A histidine, the only aromatic residue in the site, sat on a strand of the target, a reelin domain-containing protein from Otophysi. It shared this surface with threonine, valine and lysine side chains and with a loop carrying asparagine, serine and isoleucine.

The target sequence, possibly one domain of the full protein: MMPRHGGTEPQPNPAPYTIHPSSTTFQTGNPITVVIKGPDYRGVLLEARSGSDSKAIGTWQTPPSDTKFLACSGNQQGAITHANTNIKNNSTIYTWIPPATAKNVVFMATVAQQRTVFWVHVKSSTLTSGE

The starting binder, a nanobody of 124 residues: DVQLVESGGGLVHPGGSLRLSCAASGRTSGIIGMGWFRQAPGKDREFVAAILLFISITYYADSVQGRFTISRDNDKNSVYLQMNSLKPEDTAVYYCAAKDRGSRDGTIYYMDYWGRGTQVTVSS

A model of the two together, with the target as the first chain:
């Protein structure tokens, strides 16, 4: 069931989450570690985007426990999402592999504490290619 | 490879303090986290504390929260464990450990590199 329709709006206040990559620069193929800092959360959708492009880029490595890959923009490893409603937190570590073609990357997430309490468009700072 | 060398262990009375140090050397540019684990005689190795190096988020086992503090040098690949209000139950070999950025396990509690350990004994 259902009362998803009346209670499915994102929270209007600023998200209590921040996204922290391990570096502000990246090189093709060299892993970047990503942590979502904030209160415990149960739902997540995490992806990397290039500049203003709406397409997910790069690939994620093996998802941490309680998460799974989600195919995005034709890429089977293009995003990470929750596999269940178990708690994820600051100790949950995501690993992203930069693609050859990107110059500027922002990590973006939707984060849910519970089904009806969630925030969209949680963003990291911009990462730049270290050519 | 990464090599981790612990120091600062010793014998201390209950209620006392010790400060452990761990120096990392070798291929350290890929290390994203460091921490301390301990193993008492007859028990499994258990988590004590960890720090993510790029954001300074710290983690503590419940049994040491408020008594132990993990920290790092900004310009060195070294971490420290300040242990205050020590109890006989804290007696163990303490191991430094480090997590690689390419680690296949997605929690801070899984570590890729391990030191040889330093003995801490809390005894009257």
């Amino acid at each position: 069931m259902m009362p998803r329709h009346g209670g499915t709006e994102p929270q209007p206040n600023p998200a209590p989450y921040t996204i922290h990559p391990s570096s502000t620069t990246f090189q093709t193929g060299n892993p970047i570690t990503v942590v979502i800092k904030g209160p415990d959360y149960r739902g997540v959708l995490l992806e990397a985007r290039s500049g203003s492009d709406s397409k997910a880029i790069g690939t994620w490595q093996t998802p941490p426990s309680d998460t799974k890959f989600l195919a995005c923009s034709g890429n089977q490893q293009g995003a990470i999402t929750h596999a269940n409603t178990n708690i994820k937190n600051n100790s949950t570590i995501y690993t992203w592999i930069p693609p050859a073609t990107a110059k500027n990357v922002v990590f973006m997430a939707t984060v849910a504490q519970q089904r009806t309490v969630f925030w969209v468009h949680v963003k990291s700072s911009t990462l730049t290619s270290g050519e | 490879d990464v090599q981790l060398v612990e120091s600062g262990g010793g014998l201390v009375h209950p209620g006392g303090s010790l400060r452990l140090s761990c120096a990392a050397s070798g291929r350290t540019s890929g290390i994203i986290g460091m921490g301390w684990f301990r193993q008492a005689p007859g028990k499994d190795r258990e988590f004590v504390a960890a720090i993510l190096l790029f954001i300074s988020i710290t983690y503590y086992a419940d049994s040491v929260q408020g008594r132990f503090t993990i920290s790092r040098d900004n310009d060195k690949n070294s971490v420290y464990l300040q242990m205050n209000s020590l109890k006989p139950e804290d007696t163990a070999v303490y191991y430094c450990a480090a997590k690689d950025r390419g680690s296949r396990d997605g929690t801070i509690y899984y570590m890729d590199y391990w030191g040889r350990g330093t003995q801490v004994t809390v005894s009257s």

All structures and binding outcomes described here came from a predictive model, and none was measured. Residues are numbered sequentially along each chain, not by an antibody scheme.

The starting design reached the target's strands mainly through CDR2. Binder Phe54 lay against target His20, Pro21, Ser22 and Thr33, while binder Leu52, Ile55 and Ile57 met target Val35, His20 and Lys37, respectively. From CDR1, Ile32 touched target Thr33. The target loop from Asn90 to Ile93 was held by CDR2's Ile57 and Tyr59 and by CDR3, partly through backbone hydrogen bonds. Each mutant was compared with the reference, the best design up to that point, which was initially the starting nanobody.

G106P, in CDR3, was predicted to weaken binding greatly. The backbone of binder Gly106 had been hydrogen-bonded to that of target Ile93, whereas the proline mutant could not be placed reliably on the target. Proline has no amide hydrogen and restricts backbone angles, and either feature could have disrupted this pairing.

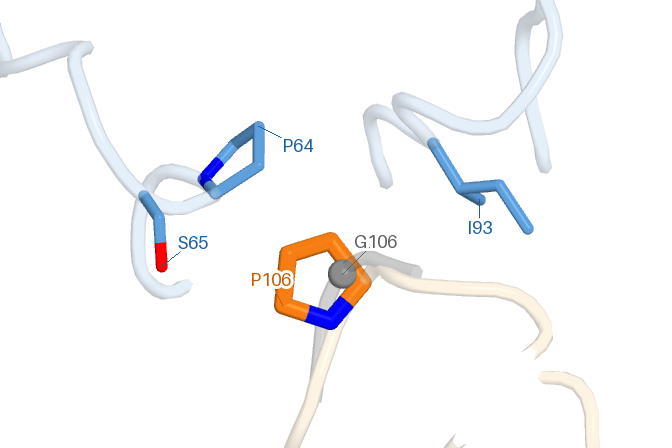
G106P laid onto the reference pose near target Pro64, Ser65 and Ile93, with the old residue in gray, the new one in orange and the target's residues in blue. Here and below, any dashes link polar atoms that lie close in one sampled model; only those that persist from model to model count as bonds in the text.

With G106R, the nanobody underperformed badly in silico. No dependable binding mode replaced the one in which glycine paired with target Ile93. Arginine keeps the amide hydrogen, so the result suggested a need for glycine's small size or its backbone freedom.

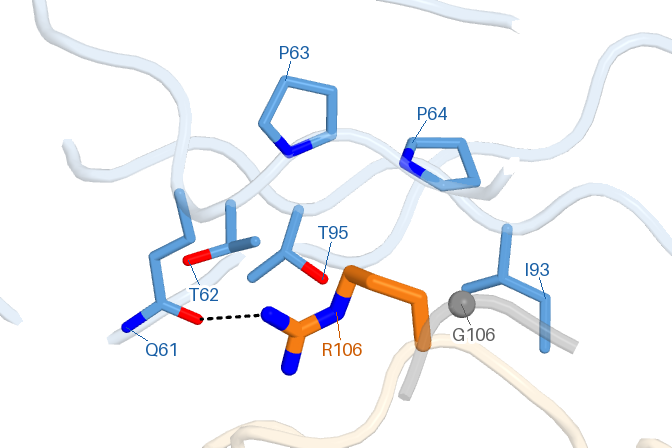
G106R amid target residues including Gln61, Pro64, Ile93 and Thr95.

The CDR2 substitution I57V was predicted to weaken binding sharply. Binder Ile57 had rested against target Lys37 and Asn90, and with valine the arrangement of the complex became uncertain. Valine is branched in the same way but is one carbon smaller, so reaching the lysine's hydrocarbon stem and the asparagine may have required the full isoleucine.

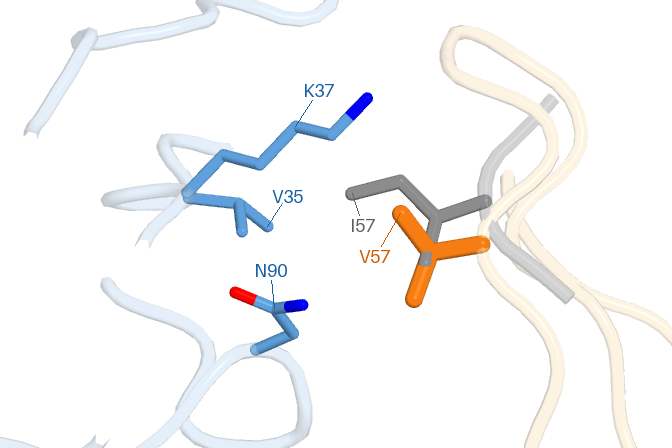
I57V beside target Val35, Lys37 and Asn90.

The G106L mutant underperformed the reference by a wide margin in silico. Glycine's backbone link to target Ile93 gave way to an unresolved interface. Because uncharged leucine fared poorly just as arginine had, charge alone was an unlikely explanation at this position.

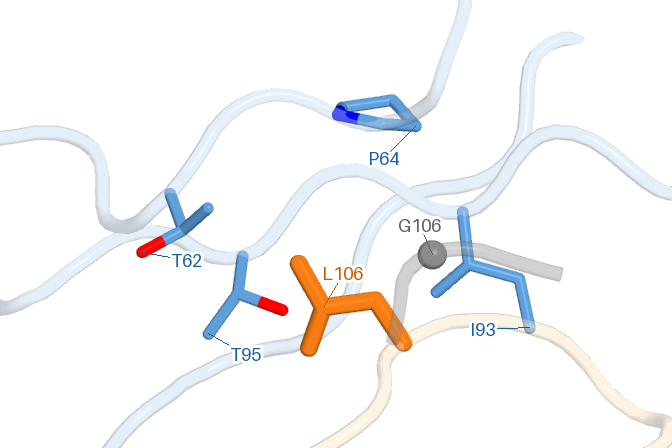
G106L with target Thr62, Pro64, Ile93 and Thr95.

G106F put an aromatic ring at the same position and was predicted to weaken binding severely. The model found no trustworthy fit for it. Where glycine had brought the main chain right up to target Ile93, there was probably little room for a rigid ring.

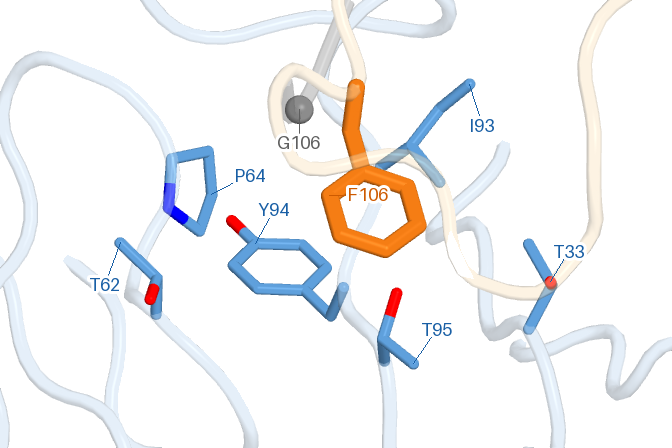
G106F laid onto the reference pose, among target residues including Pro64, Ile93 and Tyr94.

Y109F, in CDR3, left predicted binding essentially unchanged. Phenylalanine leaned on target Ser91 as tyrosine had, although the backbone hydrogen bond between binder Ile108 and that serine disappeared. The hydroxyl seemed dispensable in this setting, but removing it brought no advantage, and the reference kept Tyr109.

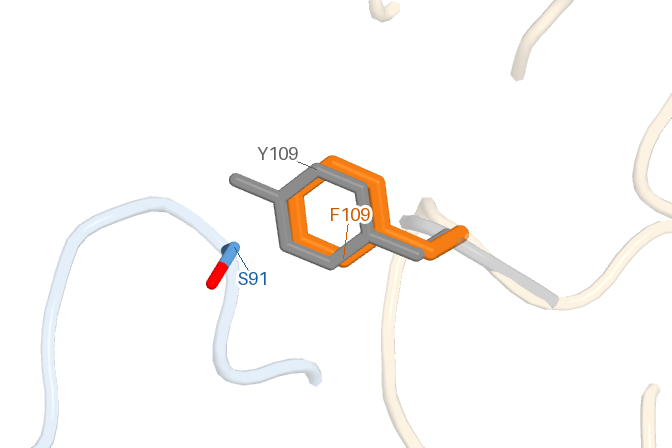
Y109F next to target Ser91.

For L52S in CDR2, the prediction was much weaker binding. Binder Leu52 had made a hydrophobic contact with target Val35, and the serine mutant had no well-defined position on the target. A small polar side chain would cover a valine poorly and might also give its own loop less support.

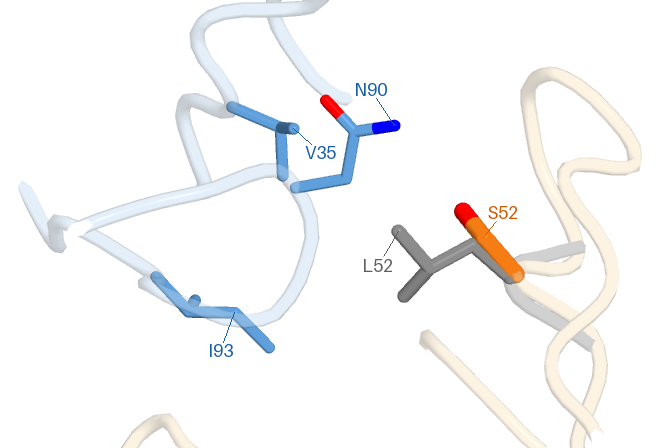
L52S laid onto the reference pose near target Val35, Asn90 and Ile93.

The G106N mutant underperformed heavily in silico. The backbone pairing with target Ile93 could no longer be established with confidence. Asparagine can adopt some of the backbone angles typical of glycine, so the result hinted that lack of space mattered here, perhaps along with flexibility.

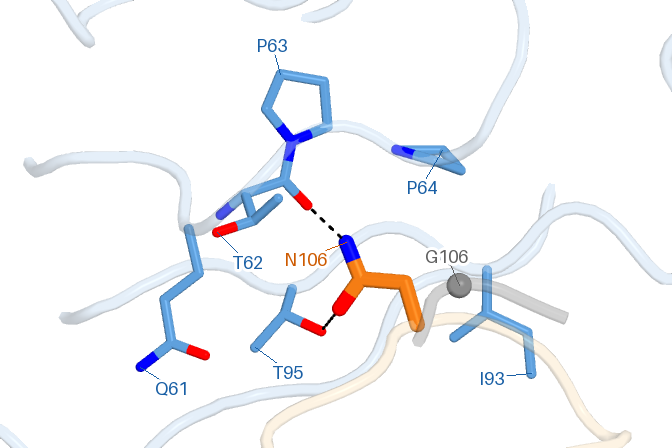
G106N with target Gln61 to Pro64, Ile93 and Thr95.

F54L, in CDR2, was predicted to weaken binding substantially. The ring of binder Phe54 had spread across target His20, Pro21, Ser22 and Thr33, but leucine yielded no credible complex. Hydrophobicity alone was apparently insufficient, plausibly because a flat aromatic face lies against histidine and proline rings better than a branched chain does.

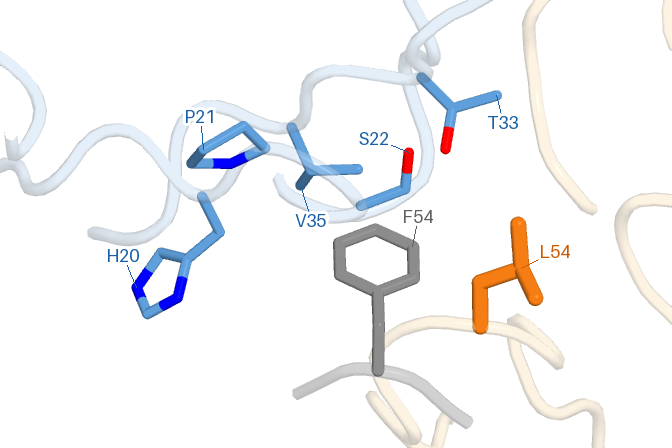
F54L among target His20, Pro21, Ser22, Thr33 and Val35.

In CDR1, I31L performed on a par with the reference in silico. Neither isoleucine nor leucine made persistent contact with the target, which fitted a neutral exchange of similar side chains. The substitution was not carried forward.

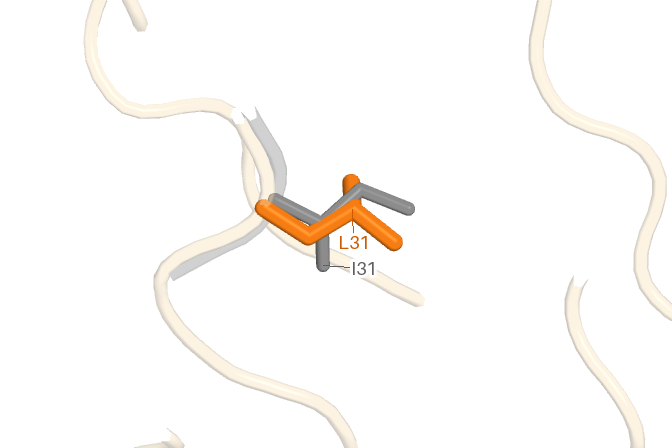
I31L, with no target residue close enough to be drawn.

Y109A caused the nanobody to underperform markedly in silico. Binder Tyr109 had lain against target Ser91, and with alanine the binder's placement became doubtful. Since phenylalanine had been tolerated, the ring, or at least its bulk, seemed to be the useful part of this residue.

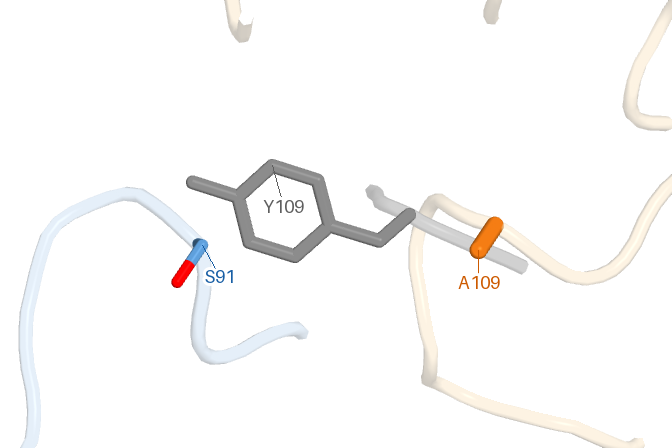
Y109A next to target Ser91.

F54N was predicted to weaken binding. The aromatic contact with target His20 to Ser22 and Thr33 was removed, and no reliable interface emerged. This again suggested a preference for the ring, although the contacts did not explain why polar asparagine cost less than leucine had.

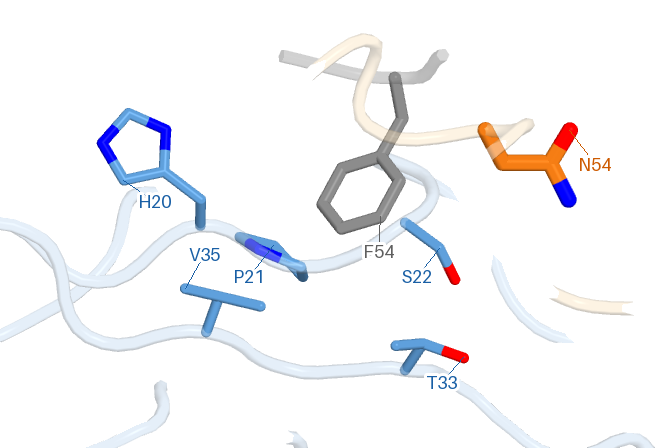
F54N among target His20, Pro21, Ser22, Thr33 and Val35.

The CDR3 mutant K99R outperformed the reference in silico. Arginine kept both lysine's positive charge and its contact with target Ile93, and a new hydrogen bond appeared between the backbone of binder Arg101 and target Thr33. The broader side chain may have settled CDR3 into a shape that allowed this bond, an example of how a substitution can act through its neighbours. This mutant became the reference.

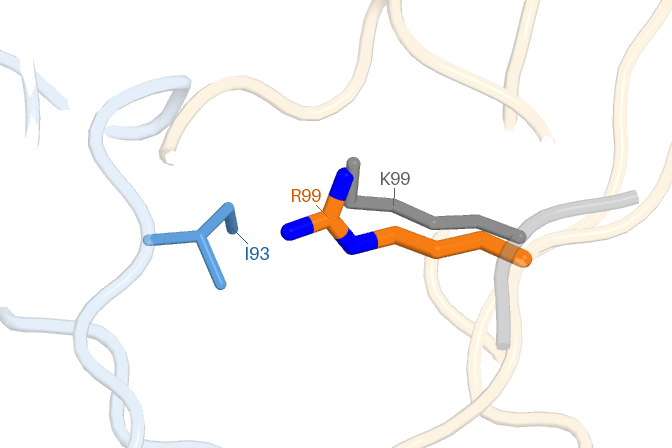
K99R beside target Ile93.

Added to that reference, T107M was predicted to weaken binding greatly. Binder Thr107 had only grazed target Ser91 and Ile93. Methionine made fuller contact with the serine, and binder Tyr109 gained a hydrogen bond to it, but the bond from binder Arg101 to target Thr33 was lost. Accommodating methionine may have shifted CDR3 at a cost that the local gains could not repay, and Thr107 stayed.

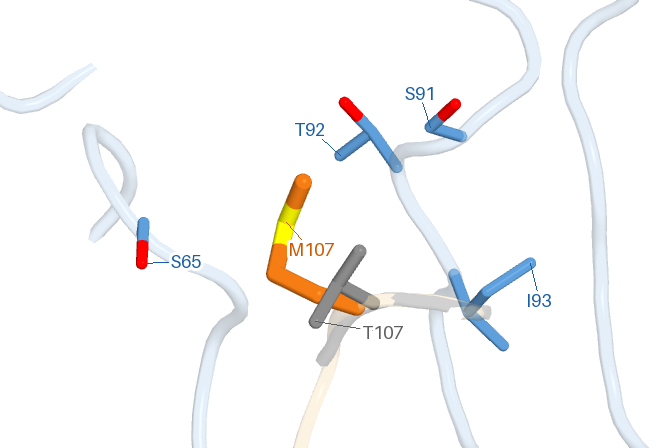
T107M with target Ser65, Ser91, Thr92 and Ile93.

In CDR2, I55N underperformed by a large margin in silico. In the current reference, binder Ile55 touched target His20 and Val35, whereas the asparagine mutant could not be positioned with any certainty. A polar amide was probably a poor partner for the histidine's face and the valine's methyl groups.

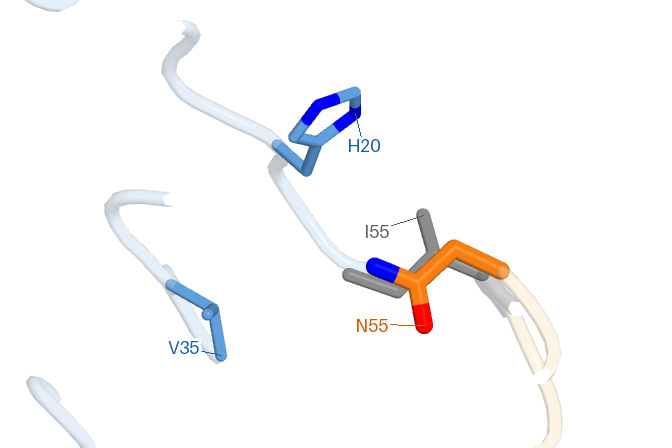
I55N laid onto the reference pose near target His20 and Val35.

I55V, at the same position, was predicted to strengthen binding. Valine stayed against target His20 but gave up target Val35, and the backbone of binder Ser56 gained a hydrogen bond to target Lys37. A smaller side chain that remained nonpolar may have let CDR2 draw closer to the lysine. I55V joined K99R in the reference.

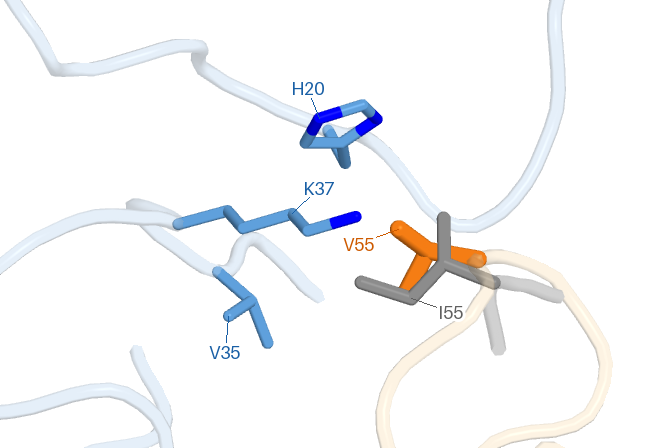
I55V beside target His20, Val35 and Lys37.

With L53W added in CDR2, the nanobody outperformed that reference in silico. Neither leucine nor tryptophan made lasting contact with the target, yet the interface changed elsewhere. Binder Val55 now touched target Lys37, binder Ser56 formed a further hydrogen bond to that lysine, and binder Tyr109 formed one to target Ser91, while binder Ile108 lost contact with target Ile93. The large indole may have braced or tilted the loops, though the contacts alone did not reveal a mechanism. The substitution was kept.

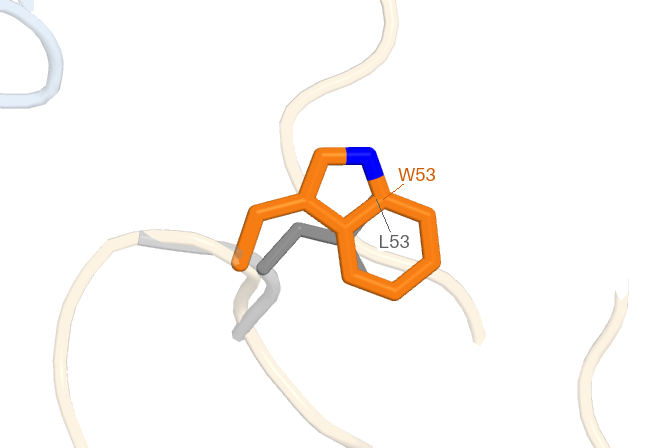
L53W, with no target residue close enough to be drawn.

The best design overall combined L53W, I55V and K99R, and it far outperformed the starting nanobody in silico.

Its sequence: DVQLVESGGGLVHPGGSLRLSCAASGRTSGIIGMGWFRQAPGKDREFVAAILWFVSITYYADSVQGRFTISRDNDKNSVYLQMNSLKPEDTAVYYCAARDRGSRDGTIYYMDYWGRGTQVTVSS

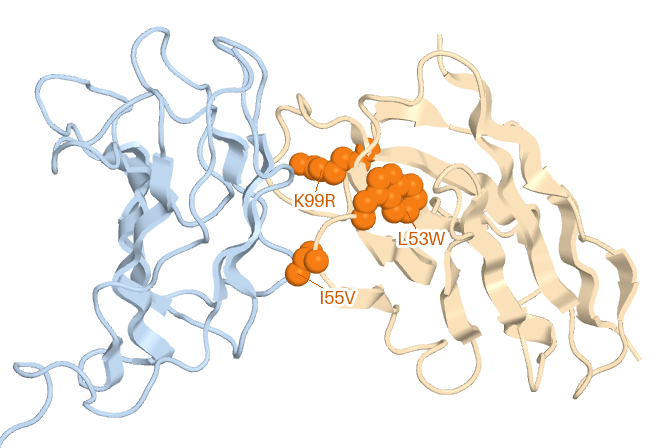
The whole final complex, with the target in pale blue, the binder in pale orange and the side chains changed by L53W, I55V and K99R as orange spheres.

Over the target's strands, the predictions favored closely fitted nonpolar side chains in CDR2: an aromatic Phe54 across target His20 to Ser22, Thr33 and Val35, a compact Val55 against target His20 and Lys37, and the full length of Ile57 against target Lys37 and Asn90. Binder Ser56 supplied hydrogen bonds to the lysine. Leucine was preferred to serine at binder position 52, although it was not among the final contacts, and tryptophan at position 53 appeared to help indirectly.

Along the target loop, the predictions favored backbone pairing, with binder Gly106 bonded to target Ile93 and binder Ile108 to target Ser91, supported by arginine at binder position 99 and an aromatic ring at 109. Binder Tyr59 held target Asn90 and Ser91, and binder Ile32 and Arg101 met target Thr33, but alternatives to these, and to binder Ser56 and Ile108, went untested. The binder changes to avoid, by the same predictions, were replacing Gly106, placing methionine at 107, removing the rings at 54 or 109, shortening Ile57, and putting small polar side chains at 52 or 55.